The binder covered a surface of a transthyretin-like family protein from Ancylostoma ceylanicum made up of a strand near the C-terminus, parts of the neighbouring strands and the loops around them. The binder was an 86-residue miniprotein.

Target sequence: MKVVIHFFLISSCYGGLSDWVPDTVFGYRQSVGVQGKVICNGKPLKNVGLLLEELGTSDTLLSHSVSSESGSFRLSGTGQGWFRLRTRLYFLHRCNYNGPCAAMTYKNIPSDYAVYGRKDKLVKFFDVVMDVSNTTRKTGAAYDCRFDPRSGKFTEL

Starting binder sequence: SLKLWLRIFIDEDGSIRIEARGRASSPEQAQDAIRELLPMFGMDATPLSDSELRIRTEEGYIYLLIFFFRPNPDGSVDFTTEFRRV

Backbone model:
């Protein structure tokens, strides 16, 4: 009797409070959204791979997408953390780049765009116009081999 | 089937950092995939063992990429790597 009562109360609390309290040792559920356009040499760039990742834990992919014919993208993801999520949008592209894999750059998303709860709690997306023209010119060159900008396809994630 | 998470950073002086992990059908497939890609970035990759690649850049920097394999029930392997400068 005591065990049954205790179990039902715990189950009810979890079901009703999952968005407000941590459900693991990794903290509170939070969501972030990002949208915008990718520009190369003054023109919209299609077939840019987009990786929305959570920083501060092992590389956690929250969402991925590919830029449209108009260079546009819109994506969102949900992660967990004791503090505001630190998230980053990676851009995988071939703008001014003719070597293997994709050239990679990123934009940090301001932490005040992370909201508590799942994606249905998002009211505002971080808006980015990303010019990738200079990402392969000098120091800090980076590459990612999960995306093929020529085909517009990710390898299996 | 190969899931390869591979990121390569090349600094201005030619020094590098490599992050690699994924899942492969065998340890050989994982190593072969990376060994085939690195020369396309101007790096020489030489097997030292079943789990180690020695990497030399055009600038003469030398690194080790060390693989750690975890077998899965379906016969595939998960892998991670450690990257060290020599």
């Amino acid at each position: 009797m005591k065990v049954v009562i205790h179990f039902f109360l715990i189950s009810s609390c979890y079901g009703g409070l999952s968005d407000w309290v941590p459900d693991t040792v990794f903290g509170y559920r939070q969501s972030v959204g990002v949208q915008g356009k990718v520009i190369c040499n003054g023109k919209p760039l299609k077939n840019v791979g987009l990786l929305l990742e959570e920083l501060g834990t092992s590389d956690t992919l929250l969402s991925h997408s590919v830029s449209s014919e108009s260079g546009s993208f819109r994506l969102s993801g949900t992660g967990q953390g004791w503090f505001r999520l630190r998230t980053r949008l990676y851009f995988l592209h071939r703008c001014n780049y003719n070597g293997p894999c994709a050239a990679m750059t990123y934009k940090n998303i301001p932490s005040d765009y992370a909201v508590y709860g799942r994606k249905d709690k998002l009211v505002k997306f971080f808006d980015v116009v990303m010019d990738v023209s200079n990402t392969t010119r000098k120091t800090g060159a980076a590459y990612d081999c999960r995306f093929d900008p020529r085909s517009g396809k990710f390898t299996e994630l | 089937s190969l899931k390869l998470w591979l990121r390569i950073f090349i600094d201005e002086d030619g020094s590098i950092r490599i992050e690699a992990r994924g899942r492969a059908s065998s340890p050989e497939q994982a190593q072969d995939a990376i060994r085939e890609l690195l020369p396309m970035f101007g790096m020489d990759a030489t097997p030292l063992s079943d789990s180690e690649l020695r990497i030399r850049t055009e600038e003469g920097y030398i690194y080790l990429l060390i693989f750690f394999f975890r077998p899965n029930p379906d016969g595939s392997v998960d892998f991670t790597t450690e990257f060290r400068r020599v």

All structures and binding changes described here were computed, and none was confirmed by measurement.

At the start, the binder's first strand lay alongside the target strand, with Leu6, Ile8 and Ile10 making backbone hydrogen bonds to the target's Cys145, Tyr143 and Ala141, respectively. Phe41, in the binder's helix, rested on the target's Pro100, Cys101 and Tyr143. Each variant was built from, and compared with, the best design so far, called the incumbent.

## Variant 1: K3H, F9M, I10Y, M40F

In the binder's first strand, Lys3 formed a salt bridge with the target's Glu156, Phe9 lay against Met104 and Ala142, and Ile10 against Tyr143. Met40, in the helix, touched the target's Pro100. With K3H, F9M, I10Y and M40F, the design was predicted to be a far poorer binder.

No reliable placement on the target emerged. Losing the lysine's charge or reshaping the hydrophobic contacts could have been responsible, but the four substitutions could not be separated.

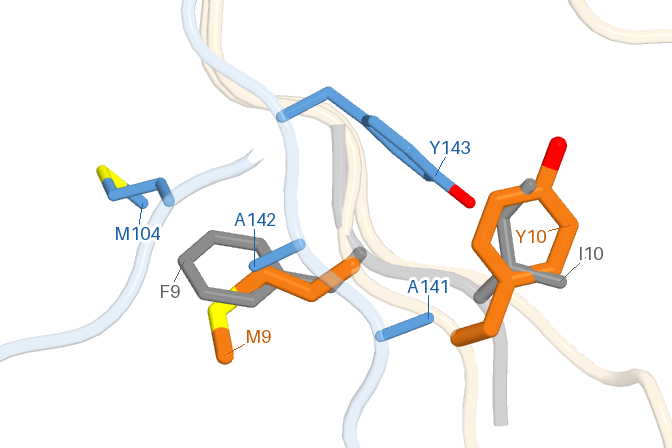
I10Y and F9M are overlaid on the earlier pose near the target's Met104, Ala141, Ala142 and Tyr143, with old side chains gray, new ones orange and target residues blue. In every panel, a dashed line is a polar contact in that particular model; only those that persist from model to model count as bonds in the text.

## Variant 2: E12Q

The binder's Glu12, in the loop after the first strand, only grazed the target's Thr139. Grafting E12Q onto the incumbent greatly loosened its predicted grip.

Again there was no trustworthy pose. Glutamine keeps glutamate's size without its charge, but the faint original contact did not explain so large an effect.

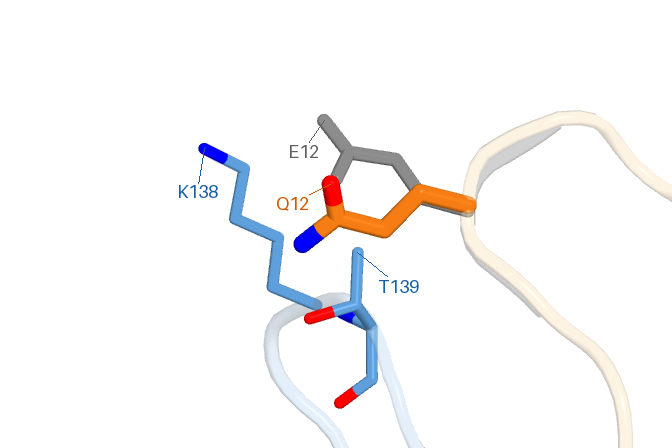
E12Q is overlaid on the earlier pose beside the target's Lys138 and Thr139.

## Variant 3: I16V, M40Q

Ile16, in the binder's second strand, had no lasting contact with the target, while Met40 sat on the target's Pro100. The change was I16V with M40Q, and the modelled hold became tighter.

Val16 made no contact either, Gln40 still rested on Pro100, and the binder's Asp11 gained a backbone hydrogen bond to the target's Gly140. Extending the strand pairing may have helped, though neither substitution could be credited alone. This variant became the incumbent.

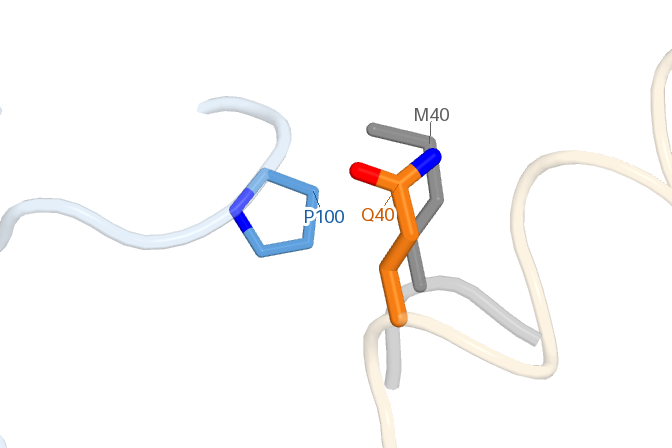
M40Q is shown against the target's Pro100.

## Variant 4: D50E

Asp50 sat in a binder loop with no steady contact with the target. D50E weakened predicted binding.

Glu50 kept the charge and also made no contact. The interface offered no explanation, although the longer side chain may have suited the binder's own loop less well.

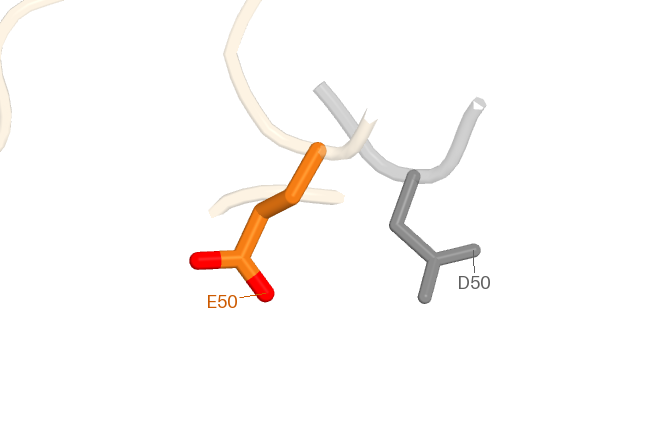
D50E is shown with no target residue near enough to draw.

## Variant 5: K3S

In the incumbent, the binder's Lys3 lay along the target's Glu156 and Leu157. K3S was predicted to bring a loss in affinity.

Ser3 hydrogen-bonded to the backbone of Glu156 but gave up the packing. A long, positive side chain probably suited this acidic end of the target better than a short, neutral one.

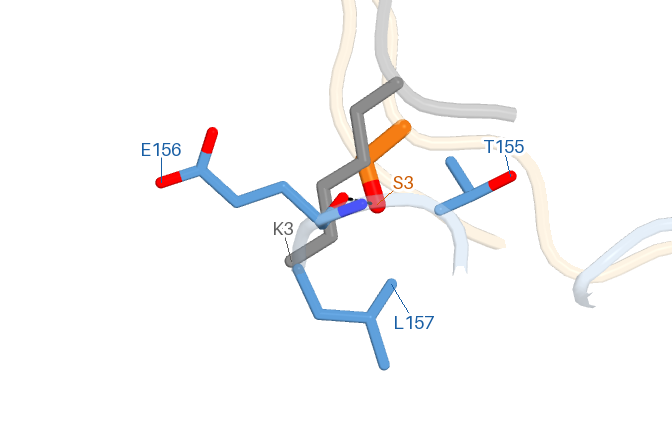
K3S is shown near the target's Thr155, Glu156 and Leu157.

## Variant 6: W5R, E12Q, Q40E, E59K

The binder's Trp5, in the first strand, leaned on the target's Arg146. Glu12 now hydrogen-bonded to the target's Thr139 and touched Gly140, Gln40 touched Pro100, and the binder's loop residue Glu59 had no steady partner. By the model's reckoning, the W5R, E12Q, Q40E and E59K variant was a weaker binder.

Arg5 formed a salt bridge with the target's Glu53 but pressed against the similarly charged Arg146. Gln12 touched Thr139 without the hydrogen bond, Glu40 stayed on Pro100, and Lys59 found no partner. The Asp11 backbone bond to Gly140 disappeared, so losses at that end may have outweighed the new salt bridge.

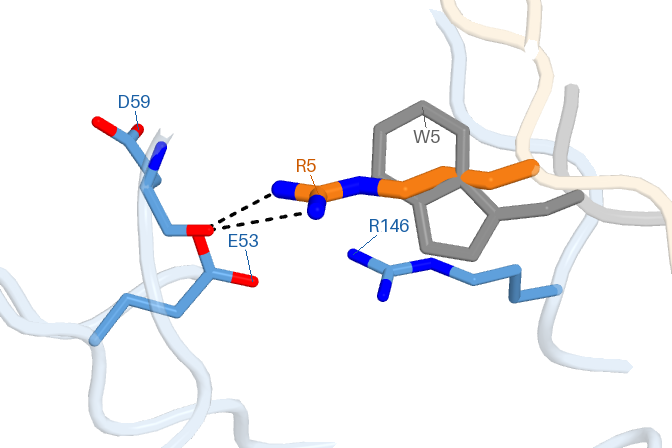
W5R is shown among the target's Glu53, Asp59 and Arg146.

## Variant 7: E12Q, E59K

The binder's Glu12 engaged the target's Thr139 and Gly140, whereas its Glu59 touched nothing consistently. With just E12Q and E59K, the design was again predicted to be a poorer binder.

Gln12 only brushed those residues, and Lys59 made no contact. The binder also lost its Asp11 bond to Gly140 and its Lys3 packing on Leu157. The loss of predicted binding therefore did not require W5R or Q40E.

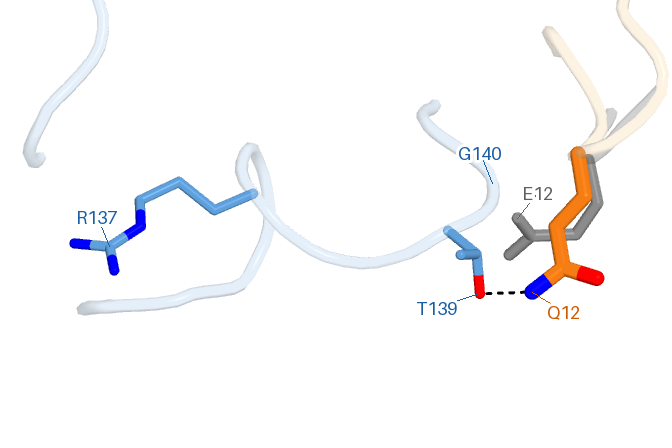
E12Q is shown near the target's Arg137, Thr139 and Gly140.

## Variant 8: E12D

E12D shortened the binder side chain that bonded to the target's Thr139 and touched Gly140. Grafting it onto the incumbent left the predicted grip about the same.

Asp12 hydrogen-bonded to the backbone of Gly140 instead. In this design, either acid apparently could anchor the loop. The incumbent kept Glu12.

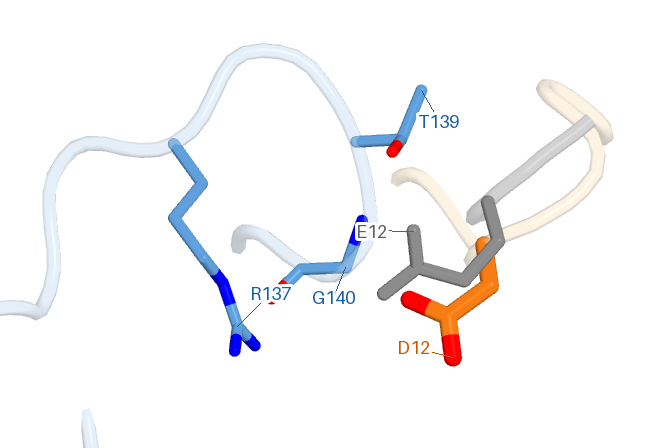
E12D is shown beside the target's Arg137, Thr139 and Gly140.

## Variant 9: W5R, E12Q

W5R replaced the binder's ring on the target's Arg146, and E12Q replaced the acid bonded to Thr139. The modelled hold became looser.

Arg5, still against Arg146, bridged to the target's Glu53 and bonded to the backbone of Asp59. Arg21, in the binder's second strand, gained a hydrogen bond to the target's Ser58. However, Gln12 lost steady contact and the Asp11 bond to Gly140 vanished, which may have cost more than the arginines gained.

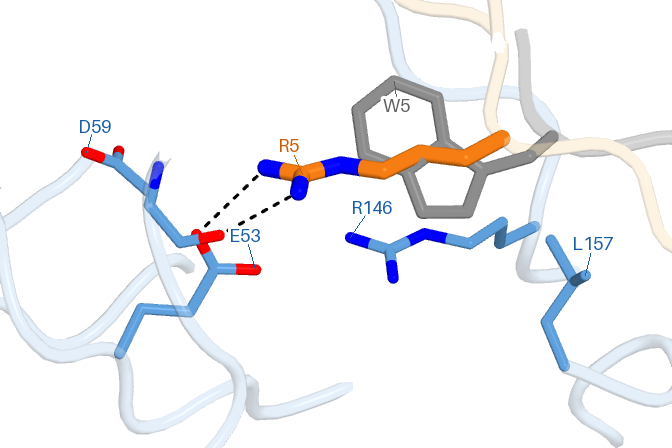
W5R is shown with the target's Glu53, Asp59, Arg146 and Leu157.

## Variant 10: R7K, I8Y, E12N, L37I

The binder's Arg7 formed salt bridges with the target's Glu53 and Asp144 and lay on Met104. Ile8 rested on the target's Tyr143, Glu12 bonded to Thr139, and the helix residue Leu37 touched Cys101. Together, R7K, I8Y, E12N and L37I sharply weakened predicted binding.

The variant could not be placed with confidence. Lysine is less able than arginine to span two acids, and tyrosine may have crowded the paired strands, but neither idea was tested alone.

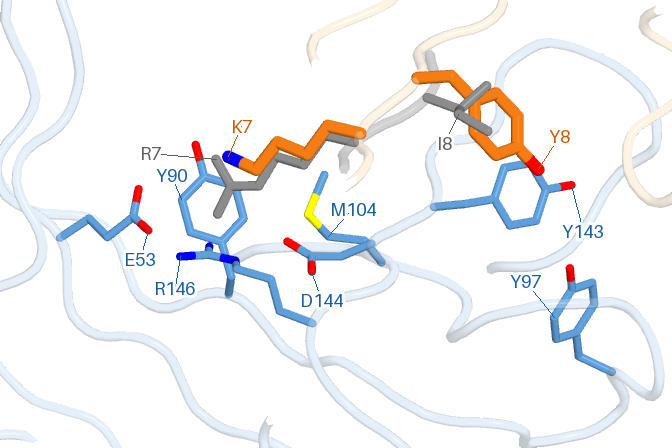
R7K and I8Y are overlaid on the earlier pose near the target's Glu53, Met104, Tyr143 and Asp144.

## Variant 11: E12Q, Q40E

The binder's Glu12 held the target's Thr139 and Gly140, and Gln40 lay on Pro100. The prediction for E12Q with Q40E was a loss in affinity.

Glu40 kept its contact, but Gln12 made only a glancing one, and the Asp11 bond to Gly140 was lost again. That recurring loss pointed toward E12Q, leaving the effect of Q40E unresolved.

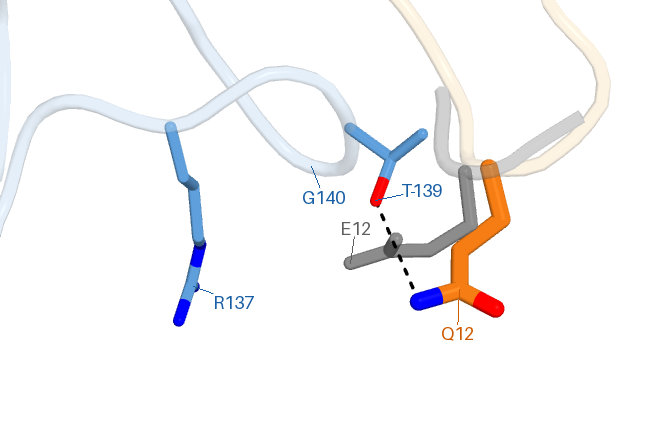
E12Q is shown next to the target's Arg137, Thr139 and Gly140.

## Variant 12: W5R, E12Q, T46E, E58P

The binder's Trp5 touched the target's Arg146, and Glu12 touched Thr139 and Gly140. Neither Thr46, in the binder's third strand, nor its loop residue Glu58 had a steady target contact. By the model's reckoning, the W5R, E12Q, T46E and E58P variant was a far stronger binder.

Arg5, still beside Arg146, bridged to both Glu53 and Asp59 of the target. Gln12 bonded to the backbone of Lys138 and packed against Lys138 and Thr139. The binder's Ser1, Arg7 and Arg21 gained hydrogen bonds to the target's Glu156, Tyr90 and Asp59 backbone, respectively, although Ile10 and Asp11 lost their backbone bonds to Gly140.

Only T46E and E58P distinguished this design from variant 9, yet neither new residue contacted the target. One or both may have adjusted the binder's shape, letting the arginines engage more fully. This variant became the incumbent.

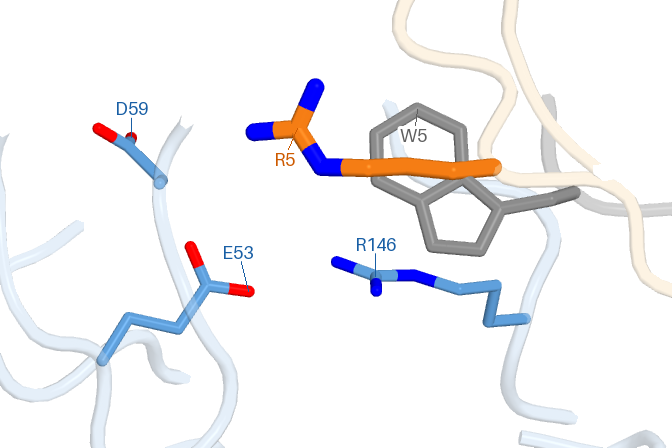
W5R is shown alongside the target's Glu53, Asp59 and Arg146.

## Variant 13: P39A

Pro39 lay in the binder's helix without a steady target contact. With P39A, the design was predicted to be a better binder.

Ala39 made no contact either, and the binder's Ser1 lost its bond to the target's Glu156, so contacts did not explain the gain. Alanine favors helices and restores the backbone NH that proline lacks, which may have steadied the neighbouring Gln40 and Phe41. P39A joined the incumbent.

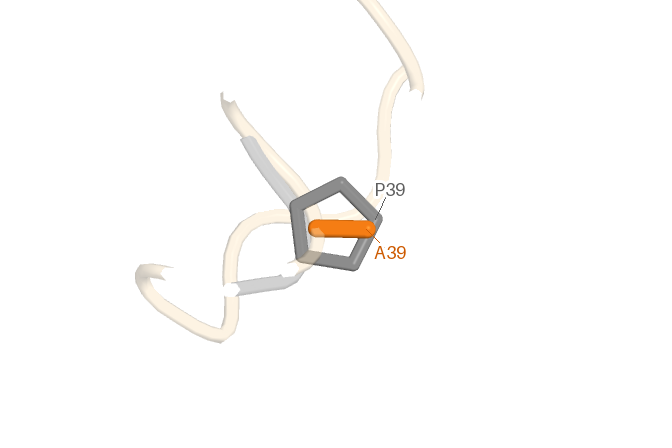
P39A is shown with no target residue within drawing range.

## Variant 14: I8Y, I10F

The binder's Ile8 and Ile10 both packed against the target's Tyr143 while their backbones paired with its strand. Grafting I8Y and I10F onto the incumbent greatly loosened its predicted grip.

No dependable pose remained. As in variants 1 and 10, an aromatic ring at these positions accompanied the loss of a pose, suggesting limited room, though no such substitution was tested singly.

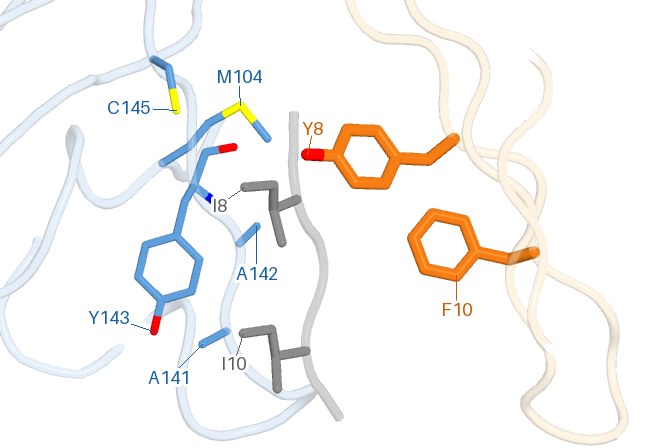
I8Y and I10F are overlaid on the earlier pose near the target's Ala141, Tyr143 and Cys145.

## Variant 15: L2I, R7Y, I10L, L37I

The binder's Leu2, near its N-terminus, grazed the target's Glu156, and Leu37 grazed Cys101 and Cys145. Arg7 engaged the target's Glu53, Asp144, Tyr90 and Met104, while Ile10 bonded to Ala141 and touched Tyr143. With L2I, R7Y, I10L and L37I, the modelled hold became much looser.

Tyr7 kept only the Met104 contact, and Leu10 only the Tyr143 contact. Ile2 still grazed Glu156 and Ile37 reached Cys145, but the binder's Leu6 came away from Cys145. Gains elsewhere, including a salt bridge from Arg21 to the target's Asp59, apparently could not offset the lost Arg7 salt bridges and frayed strand pairing.

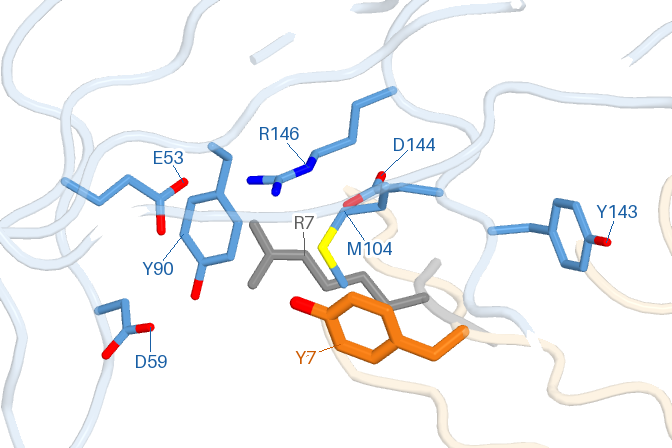
R7Y is shown among the target's Glu53, Tyr90, Met104 and Asp144.

## Variant 16: L2K

The binder's Leu2 made only passing contact with the target's Glu156. L2K greatly weakened predicted binding.

Lys2 likewise only skimmed Glu156, forming no salt bridge, while the binder's Gln12 and Leu37 gained packing on the target's Lys138 and Cys145. These contacts did not account for the drop. Leucine may have mattered to the binder's own fold.

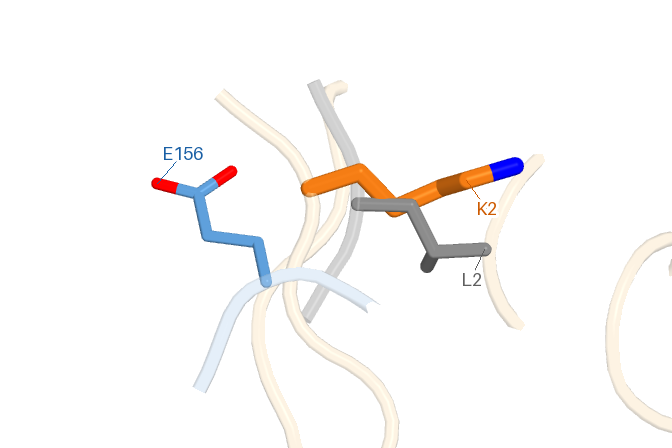
L2K is shown near the target's Glu156.

## Variant 17: K3R, R7L, D11N, Q40L

The binder's Lys3 lay on the target's Glu156 and Leu157, and Arg7 bridged Glu53 and Asp144. Asp11 brushed the target's Thr139, and Gln40 rested on Pro100. The prediction for K3R, R7L, D11N and Q40L was a large loss in affinity.

The binder adopted a different pose. Arg3 sat against the target's like-charged Arg146, Leu7 moved onto Ala142, Asn11 had no steady contact, and Leu40 grazed Tyr97 and Tyr143. Removing Arg7's salt bridges plausibly let the strand slip, though the other substitutions may have contributed.

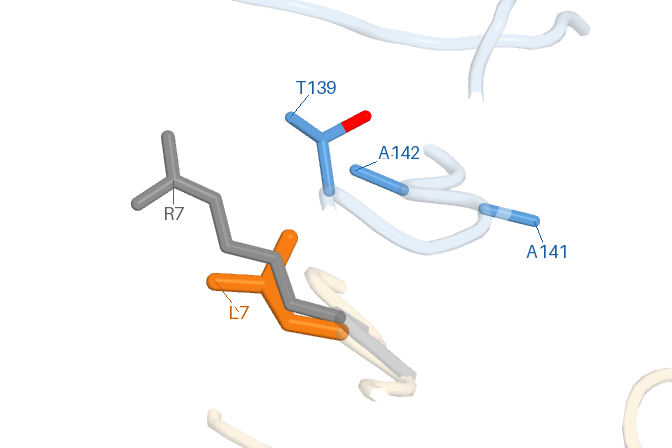
R7L is shown with the old binder overlaid on the new pose, near the target's Thr139, Ala141 and Ala142.

## What the predictions favored

The best design was variant 13, carrying W5R, E12Q, I16V, P39A, M40Q, T46E and E58P. It had a confidently modelled interface and was predicted to bind far better than the starting design.

Final binder sequence: SLKLRLRIFIDQDGSVRIEARGRASSPEQAQDAIRELLAQFGMDAEPLSDSELRIRTPEGYIYLLIFFFRPNPDGSVDFTTEFRRV

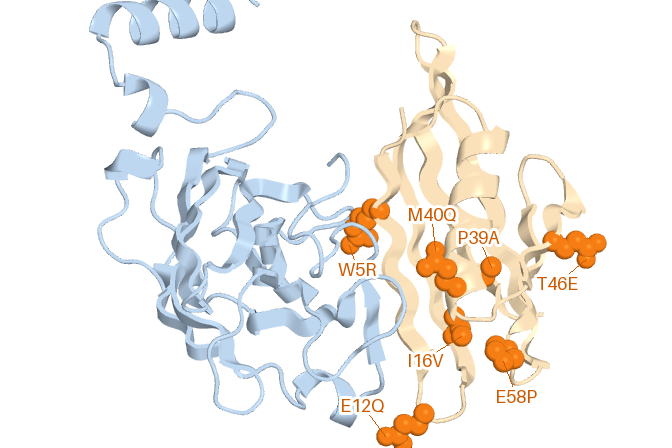
The final complex is shown with the target pale blue, the binder pale orange and side chains that differ from the start as orange spheres.

The predictions favored a binder strand whose Leu6, Ile8 and Ile10 paired with the target's Cys145, Tyr143 and Ala141. Aliphatic side chains suited those positions, with an aromatic Phe9 over the target's Met104 and Ala142. From the binder's helix, Gln40 covered the target's Pro100, and Phe41 covered Pro100, Cys101 and Tyr143.

Long, positive side chains suited the target's acids: the binder's Arg7 at Glu53 and Asp144, Lys3 along Glu156 and Leu157, and Arg5 and Arg21 at the Ser58 and Asp59 loop. Arg5 and Gln12 were favored only in company with T46E and E58P, and otherwise an acid at position 12 fared better. Alanine was preferred to proline at binder position 39.

The predictions argued against serine at binder position 3, lysine at 2 and glutamate at 50. They also disfavored replacing Arg7 or putting aromatic rings at 8 and 10, although that evidence came only from combined substitutions.